# Shaping a minibinder for a Heterosigma akashiwo protein

The target is the mannitol dehydrogenase C-terminal domain-containing protein from Heterosigma akashiwo.

Target sequence: MMVNGMHTTLAFMTLCMREEGNTPGTHVLLNYAEETKEVRARVWAWATGRLLMLAWEHDLEIMADAHGVEGERALCGVLLDYARVTLRRFSGVSDTTTRVLSGGVANRWETRLKPVHDFLQGTQKLDRFGRLLLREAGVELPSLRHQVAELVAEGRRFTGQGAKKAAKQ

Starting binder: MSEEEVMRRLIELLKEIYEYLENGDFSLANEKFQEFRELIEKVLSSGDFSSRVKLPAKIFKKIYFD

Predicted starting complex, target first:
């Protein structure tokens, strides 16, 4: 889910930065290559968080064998390189929040954002590969947890849960 | 195709996709993504392949399409 998850993340970041209300409108997606260092770091943190969850869920030897590489360092390099070039791909495409989230805003939040947050909140200590991955990505675990939690919390307002609470007022 | 040939082809496709993406050849990259997806789906739907190929195919699907 790295490619689709990164696309969904960009769409939610775009909504959080540009939509003023709780009803998601149509916005041109953030262009990763043209954004500020701060915005790019948030996107990269999400990509890193997804890779951590993926590595935790699967056998690293099988992942390395699938990619035709030996060892954890080579696997780490392949995964980070692919994430990097995939983000460049999204910078070459003009897309909108409505198109990317057409499968349902609440559904995308629950299936593509929240699981990464829940994984990181449940992880107290990384294994050796997770530490290697964060080091090579240049991302610190507390900052990663914070950025993922922040986007998930901010993006929740577009899922209708906030609308239900607001209607009660 | 033998299991070894399938694995070699999947890795070759991924390398081609990476190279096209790095060069900004997004149309060509998309063509190779389609070929990659089709081969993965063929592997996963067939009873003729062992877990030696099916496990890598499931991992590729999880990483690159799901």
């Amino acid at each position: 889910m790295m490619v689709n998850g990164m696309h969904t993340t960009l769409a939610f970041m775009t909504l959080c930065m540009r939509e003023e209300g709780n009803t998601p409108g149509t916005h041109v997606l953030l262009n990763y290559a043209e954004e500020t260092k701060e915005v790019r770091a948030r996107v990269w943190a999400w990509a890193t968080g997804r890779l951590l969850m993926l590595a935790w869920e699967h056998d690293l030897e099988i992942m390395a064998d699938a990619h035709g590489v030996e060892g954890e360092r080579a696997l780490c390099g392949v995964l980070l390189d692919y994430a990097r070039v995939t983000l460049r791909r999204f910078s070459g495409v003009s897309d909108t929040t409505t198109r990317v989230l057409s499968g349902g805003v609440a559904n995308r939040w629950e299936t593509r954002l929240k699981p990464v947050h829940d994984f990181l909140q449940g992880t107290q200590k990384l294994d050796r590969f997770g530490r290697l991955l964060l080091r090579e990505a240049g991302v610190e675990l507390p900052s990663l947890r914070h950025q993922v939690a922040e986007l998930v919390a901010e993006g929740r307002r577009f899922t209708g849960q906030g609308a239900k609470k607001a209607a009660k007022q | 195709m033998s299991e070894e040939e399938v694995m070699r082809r999947l890795i070759e496709l991924l390398k081609e996709i990476y190279e096209y993406l790095e060069n900004g050849d997004f149309s060509l990259a998309n063509e190779k993504f389609q070929e990659f997806r089709e081969l993965i789906e063929k592997v996963l739907s067939s009873g003729d392949f062992s877990s030696r190929v099916k496990l890598p195919a499931k991992i590729f699907k999880k990483i690159y399409f799901d």

Every structure and every effect on binding here is a computed prediction, plausible perhaps, but never measured.

## Helices 3 and 2

In round 1, L55V+F60P weakens predicted binding, so the starting design remains the template, the best design so far. In the binder's helix 3, L55 rests against target I62 and F60 against target A66 and H67, but the variant has no reliable placement. Proline removes an aromatic ring and tends to break helices, making it the likelier culprit, though the mutations are not separated.

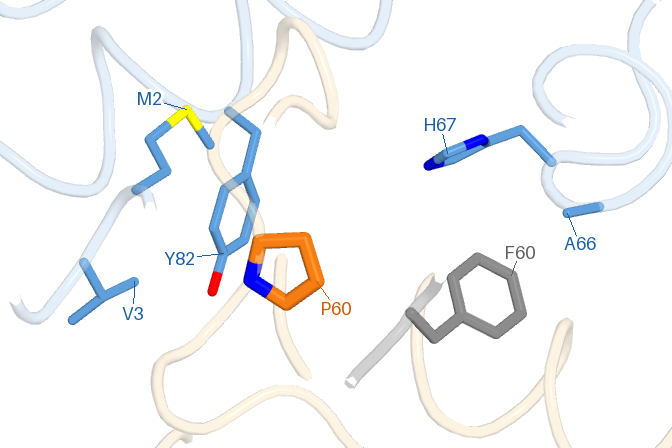
F60P overlaid on the earlier pose near target A66, H67 and Y82, with the old side chain gray, the new one orange and target residues blue. Each close-up shows one of several predicted models, with close polar atoms joined by dashes; the text goes by what most predictions agree on, which may be fewer bonds.

Round 2 tries F26Y+I63V, which is predicted to bind more strongly and becomes the template. On helix 2, Y26 keeps the ring contact with target R89 and trades target G92 for V93. Binder V63 loses the backbone hydrogen bond that I63 makes to target M2, and only grazes target M63, L79 and Y82. With helix 1 also shedding contacts, the gain has no obvious explanation.

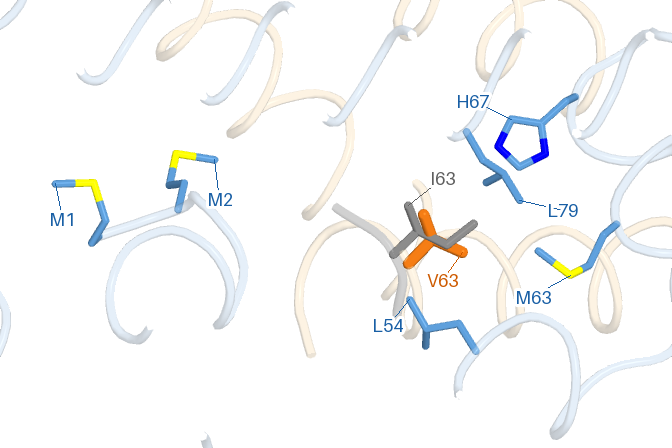
I63V among target M2, L54, M63 and L79.

Round 3's Y26L+N30Q is predicted to make a poorer binder and is dropped. Leucine gives up the tyrosine's contacts with target R89 and V93, while Q30 loses the hydrogen bond from N30 to that arginine. Arginine's flat, charged tip suits both a ring and a polar partner, so either loss could matter.

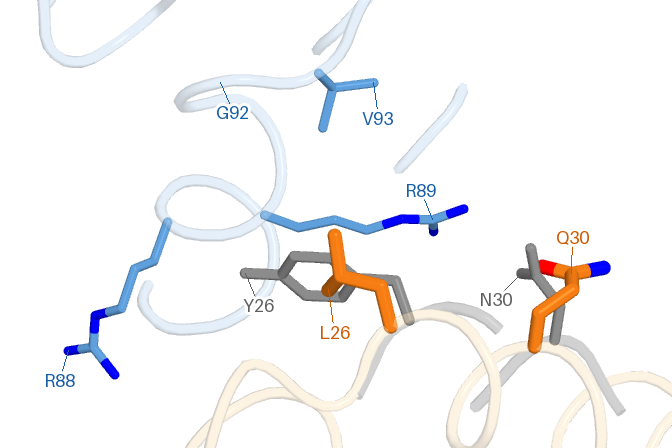
Y26L+N30Q beside target R88, R89, G92 and V93.

## Around target H58, A66 and H67

Carrying I11A+F60V in round 4, the binder is expected to attach less firmly, and the template stays. Binder I11 only brushes target A66, whereas F60 covers both A66 and H67. With both side chains shortened, no convincing complex emerges, perhaps because too little hydrophobic surface remains over this patch.

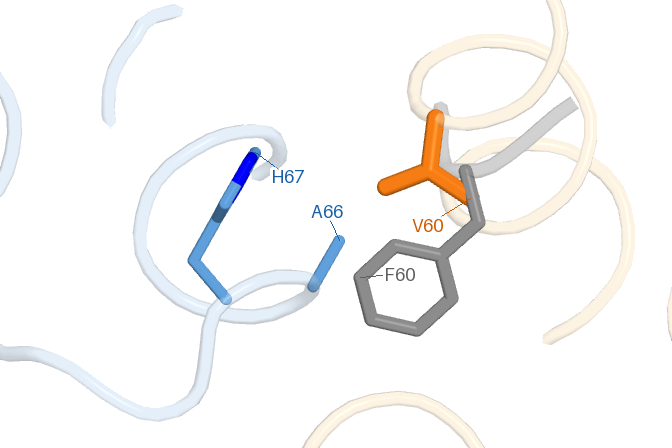
F60V next to target A66 and H67.

In round 5, I59F+Y64S greatly weakens predicted binding and is discarded. Binder I59 nestles among target H58, I62, M63 and A66, while Y64 hydrogen-bonds to target H67 and lies against H67 and Y82. The variant's position is uncertain. Phenylalanine may crowd the first site, and serine is probably too short to span the second.

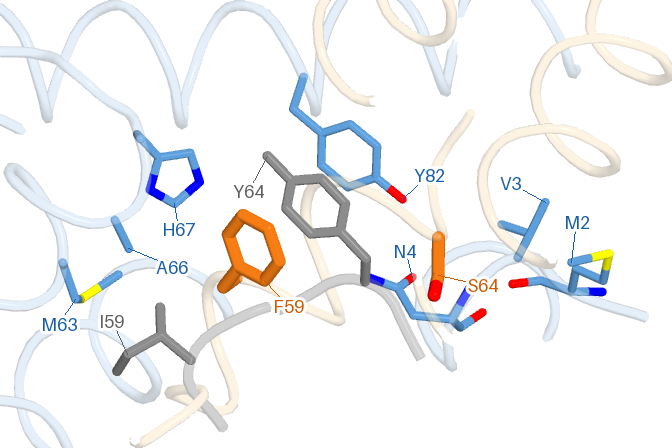
I59F+Y64S overlaid on the earlier pose near target M63, A66, H67 and Y82.

Round 6 tests P56A+K62Q, which is predicted to bind far more strongly and becomes the template. Where K62 simply leans on target H58, Q62 hydrogen-bonds to it, touches target L54 and makes a backbone hydrogen bond with target R50. A neutral amide may suit the neighborhood of that arginine better than a positive charge. Binder A56 touches target A66 less than proline does, but could steady helix 3. Either mutation may drive the gain.

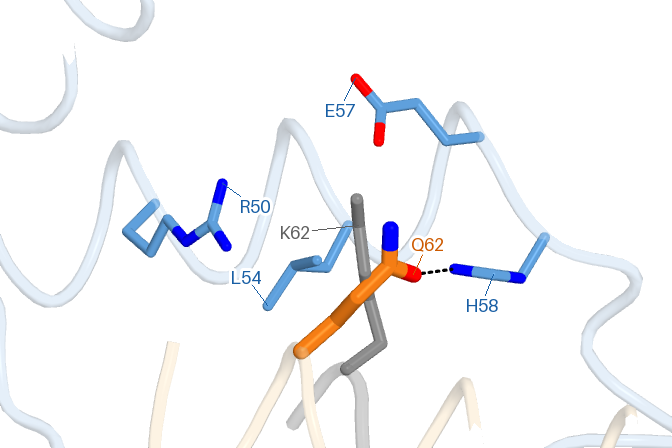
K62Q with target R50, L54, E57 and H58.

Round 7's Y64K+F65L is predicted to leave a far poorer binder, so it is set aside. The model cannot settle on a binding position. Since binder F65 only skims target N4, the likelier cause is losing Y64, whose ring and hydroxyl fit target H67 and Y82 in a way flexible, charged lysine would struggle to copy.

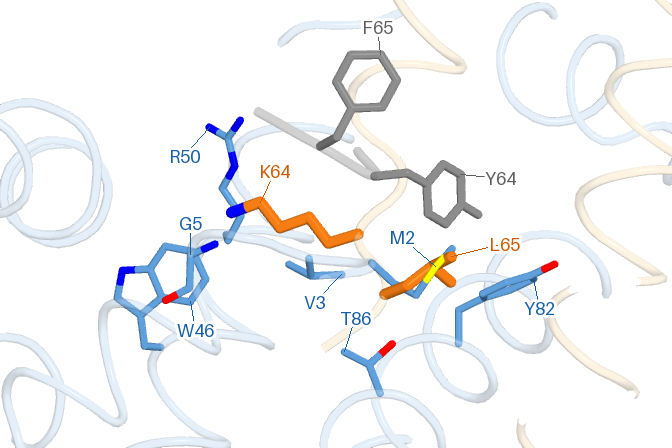
Y64K+F65L overlaid on the earlier pose near target M2, V3, R50 and Y82.

With M7H in round 8, the binder is expected to hold on more firmly, and this becomes the template. On helix 1, methionine makes only glancing contact with target A66. Histidine sits against that residue and hydrogen-bonds to its backbone. Alanine's side chain offers no polar partner, so reaching the backbone is a plausible way to anchor this end of the helix.

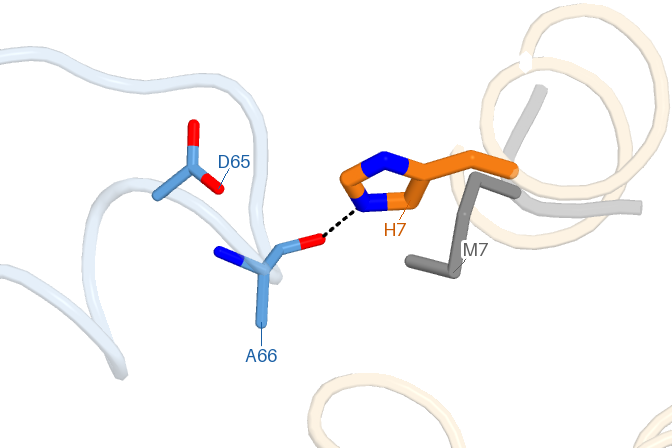
M7H beside target D65 and A66.

## Flanking contacts and the binder's own framework

In round 9, R52Y sharply weakens predicted binding and is not kept. On helix 3, R52 forms a salt bridge with target D65, whereas uncharged tyrosine finds no lasting partner. Binder I17 and L21 also lose touch with target Y82, suggesting that the charge pair helps seat the whole binder.

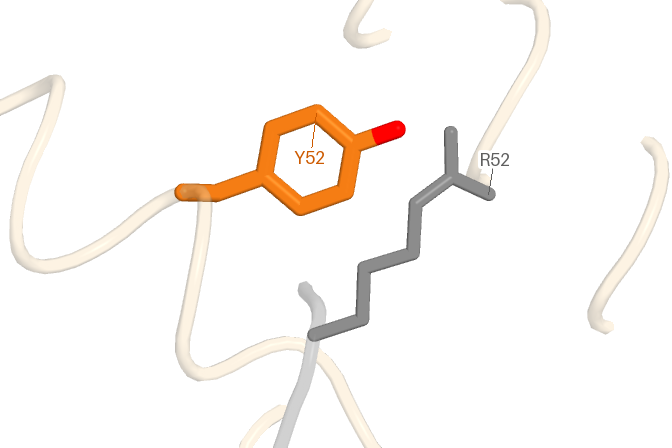
R52Y with the old binder overlaid on the new pose and no target residue close enough to draw.

Round 10 evaluates I17T+L55K, which binds more weakly in the prediction and is dropped. Binder I17 touches target Y82, but smaller, more polar threonine does not, and binder L14 loses that ring too. K55 still rests on target I62, so the contacts point toward position 17.

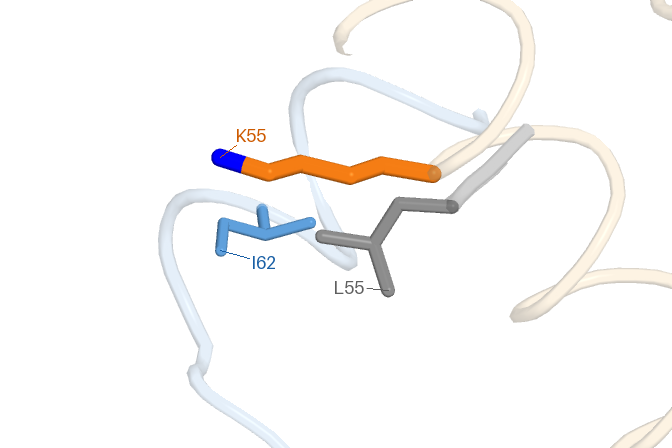
L55K next to target I62.

Round 11's E22A is predicted to leave binding about the same, and the template stays. Binder E22 touches target V85 and forms a salt bridge with target R88, while alanine hardly reaches either. This bridge seems dispensable, perhaps because pairing the charges gains little over leaving them in water.

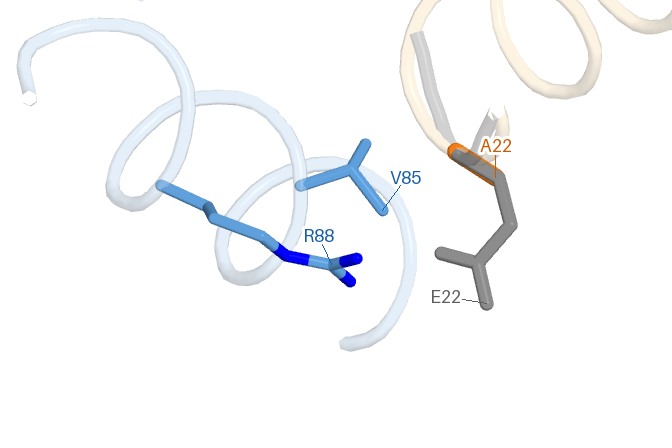
E22A beside target V85 and R88.

Carrying E12Q+F36R in round 12, the binder is expected to attach far less firmly, and both mutations are discarded. Neither position has a consistent target contact before or after, yet binder I17 and L21 let go of target Y82. Putting a charge in place of helix 2's hydrophobic F36 may disturb the binder's fold, though the contacts cannot establish that.

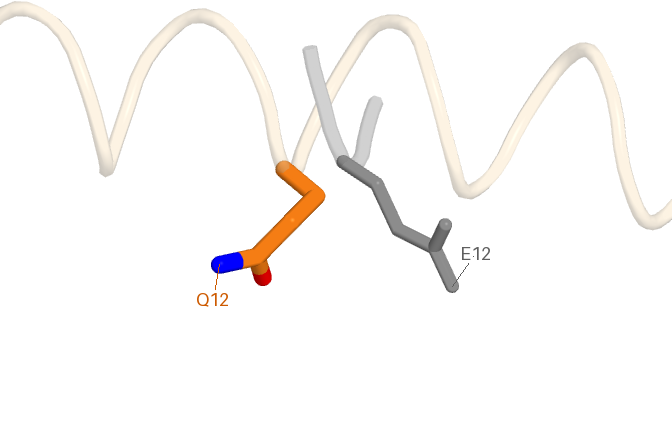
E12Q, with no target residue near enough to show.

In round 13, L55K alone has essentially no effect on predicted binding and is not adopted. Lysine keeps leucine's contact with target I62, presumably through its hydrocarbon stem. That implicates I17T in round 10's decline and supports keeping a hydrophobic side chain against target Y82.

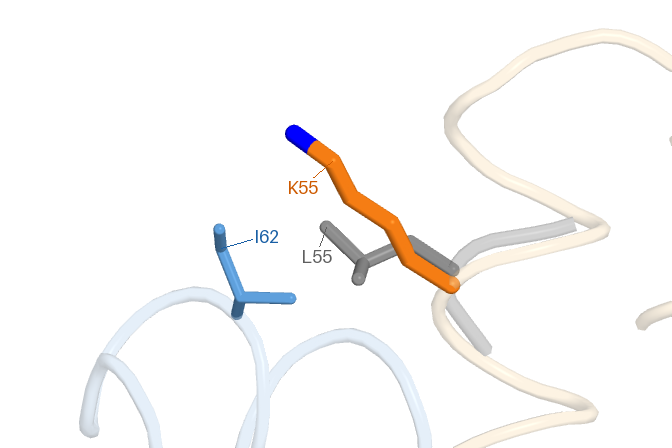
L55K against target I62.

Round 14 tries K32R+R52Y, predicted to bind far more weakly than the template, which stays. Binder K32 has no regular target partner, the charge that pairs with target D65 is removed, and the variant cannot be placed reliably. R52Y alone is costly in round 9, so it could account for this result.

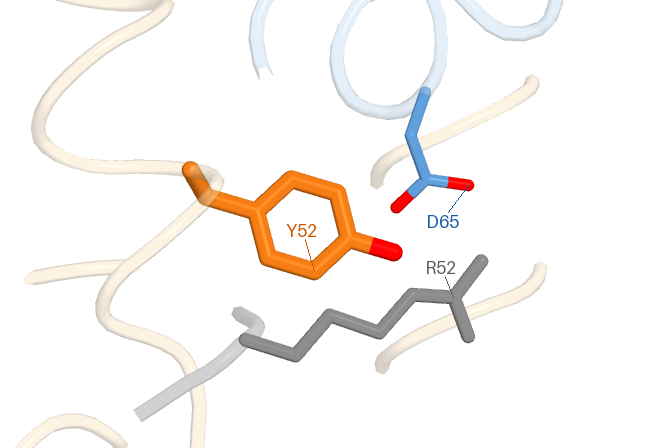
R52Y overlaid on the earlier pose beside target D65.

## The binding faces of helices 3 and 1

Round 15's F60W+Y64L is predicted to make a much poorer binder and is dropped. W60 keeps the contacts with target A66 and H67 and adds a hydrogen bond to A66's backbone. L64 still touches target Y82 but loses both the packing and the hydrogen bond with target H67. That loss may be decisive, or bulky tryptophan may displace helix 1, where H7, I11 and I17 lose contacts.

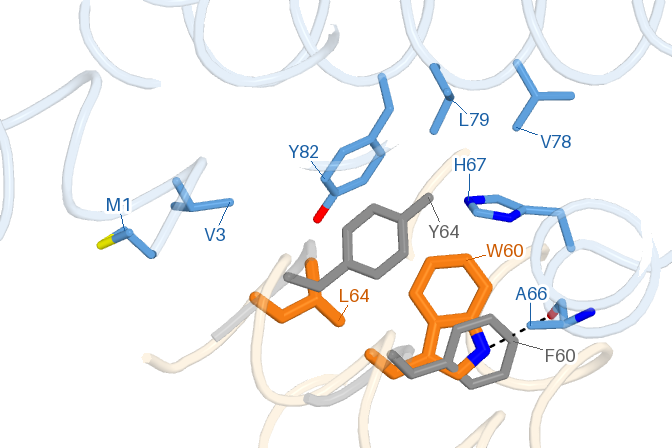
F60W+Y64L among target A66, H67, L79 and Y82.

With E4K+E22A in round 16, the binder is expected to attach about as firmly, so the template is unchanged. Binder position 4 holds no stable target contact with either charge, and A22 again only grazes target V85 and R88. Neither glutamate appears essential.

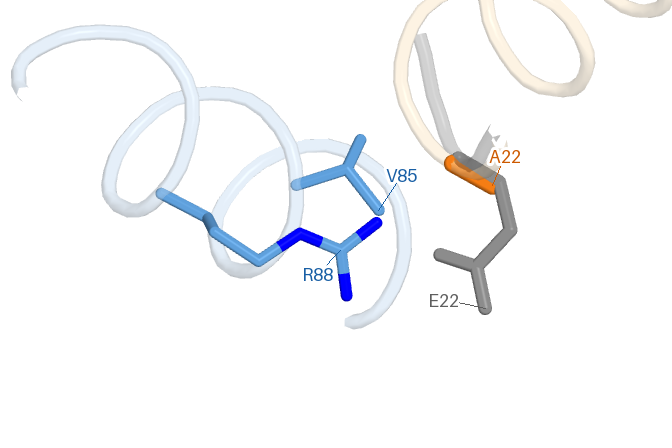
E22A near target V85 and R88.

In round 17, L21F+I59L greatly weakens predicted binding and is rejected. Binder F21 keeps target V85 and gains target R89 and a backbone hydrogen bond with R88, but leaves target Y82, as does binder I17. L59 retains target I62 and M63 but misses A66. Both mutations preserve hydrophobicity, so shape probably matters at one or both sites.

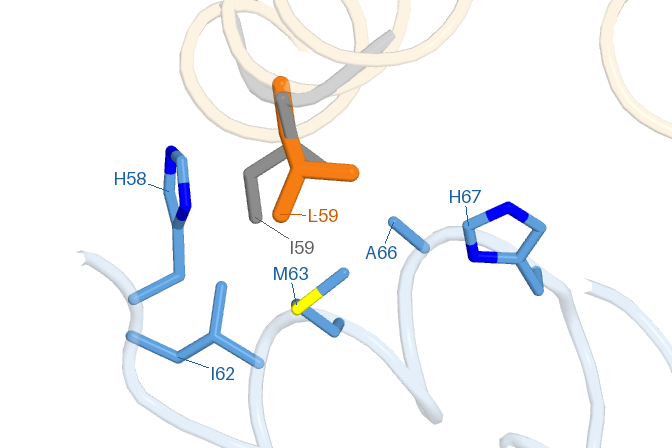
I59L among target H58, I62, M63, A66 and H67.

## What this interface wants

The best design carries M7H+F26Y+P56A+K62Q+I63V. It is predicted to bind far better than the start, with a confidently modelled interface.

Final binder: MSEEEVHRRLIELLKEIYEYLENGDYSLANEKFQEFRELIEKVLSSGDFSSRVKLAAKIFKQVYFD

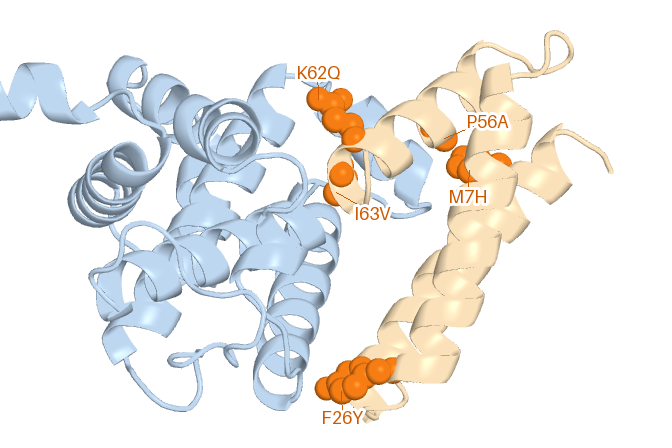
The final complex, with the target pale blue, the binder pale orange and side chains that differ from the start as orange spheres.

On the binder's helix 3, the predictions favor a positive R52 opposite target D65, a branched I59 against target I62, M63 and A66, an aromatic F60 over target A66 and H67, and Y64 linking target H67 and Y82. They also favor helix-friendly A56 together with a neutral Q62 that hydrogen-bonds to target H58.

On helix 1, they favor H7 reaching the backbone of target A66, and aliphatic L14, I17 and L21 around target Y82. On helix 2, they favor a ring at position 26 against target R89, with Y26 arriving alongside V63. The evidence is cleanest at binder positions 7 and 52, since most others change only in pairs.

Binder positions 4, 22 and 55 tolerate the substitutions tried. The predictions argue against removing the charge at 52, replacing the rings at 60 and 64 or making 17 small and polar, and more tentatively against reshaping 21 and 59 or putting a charge at 36.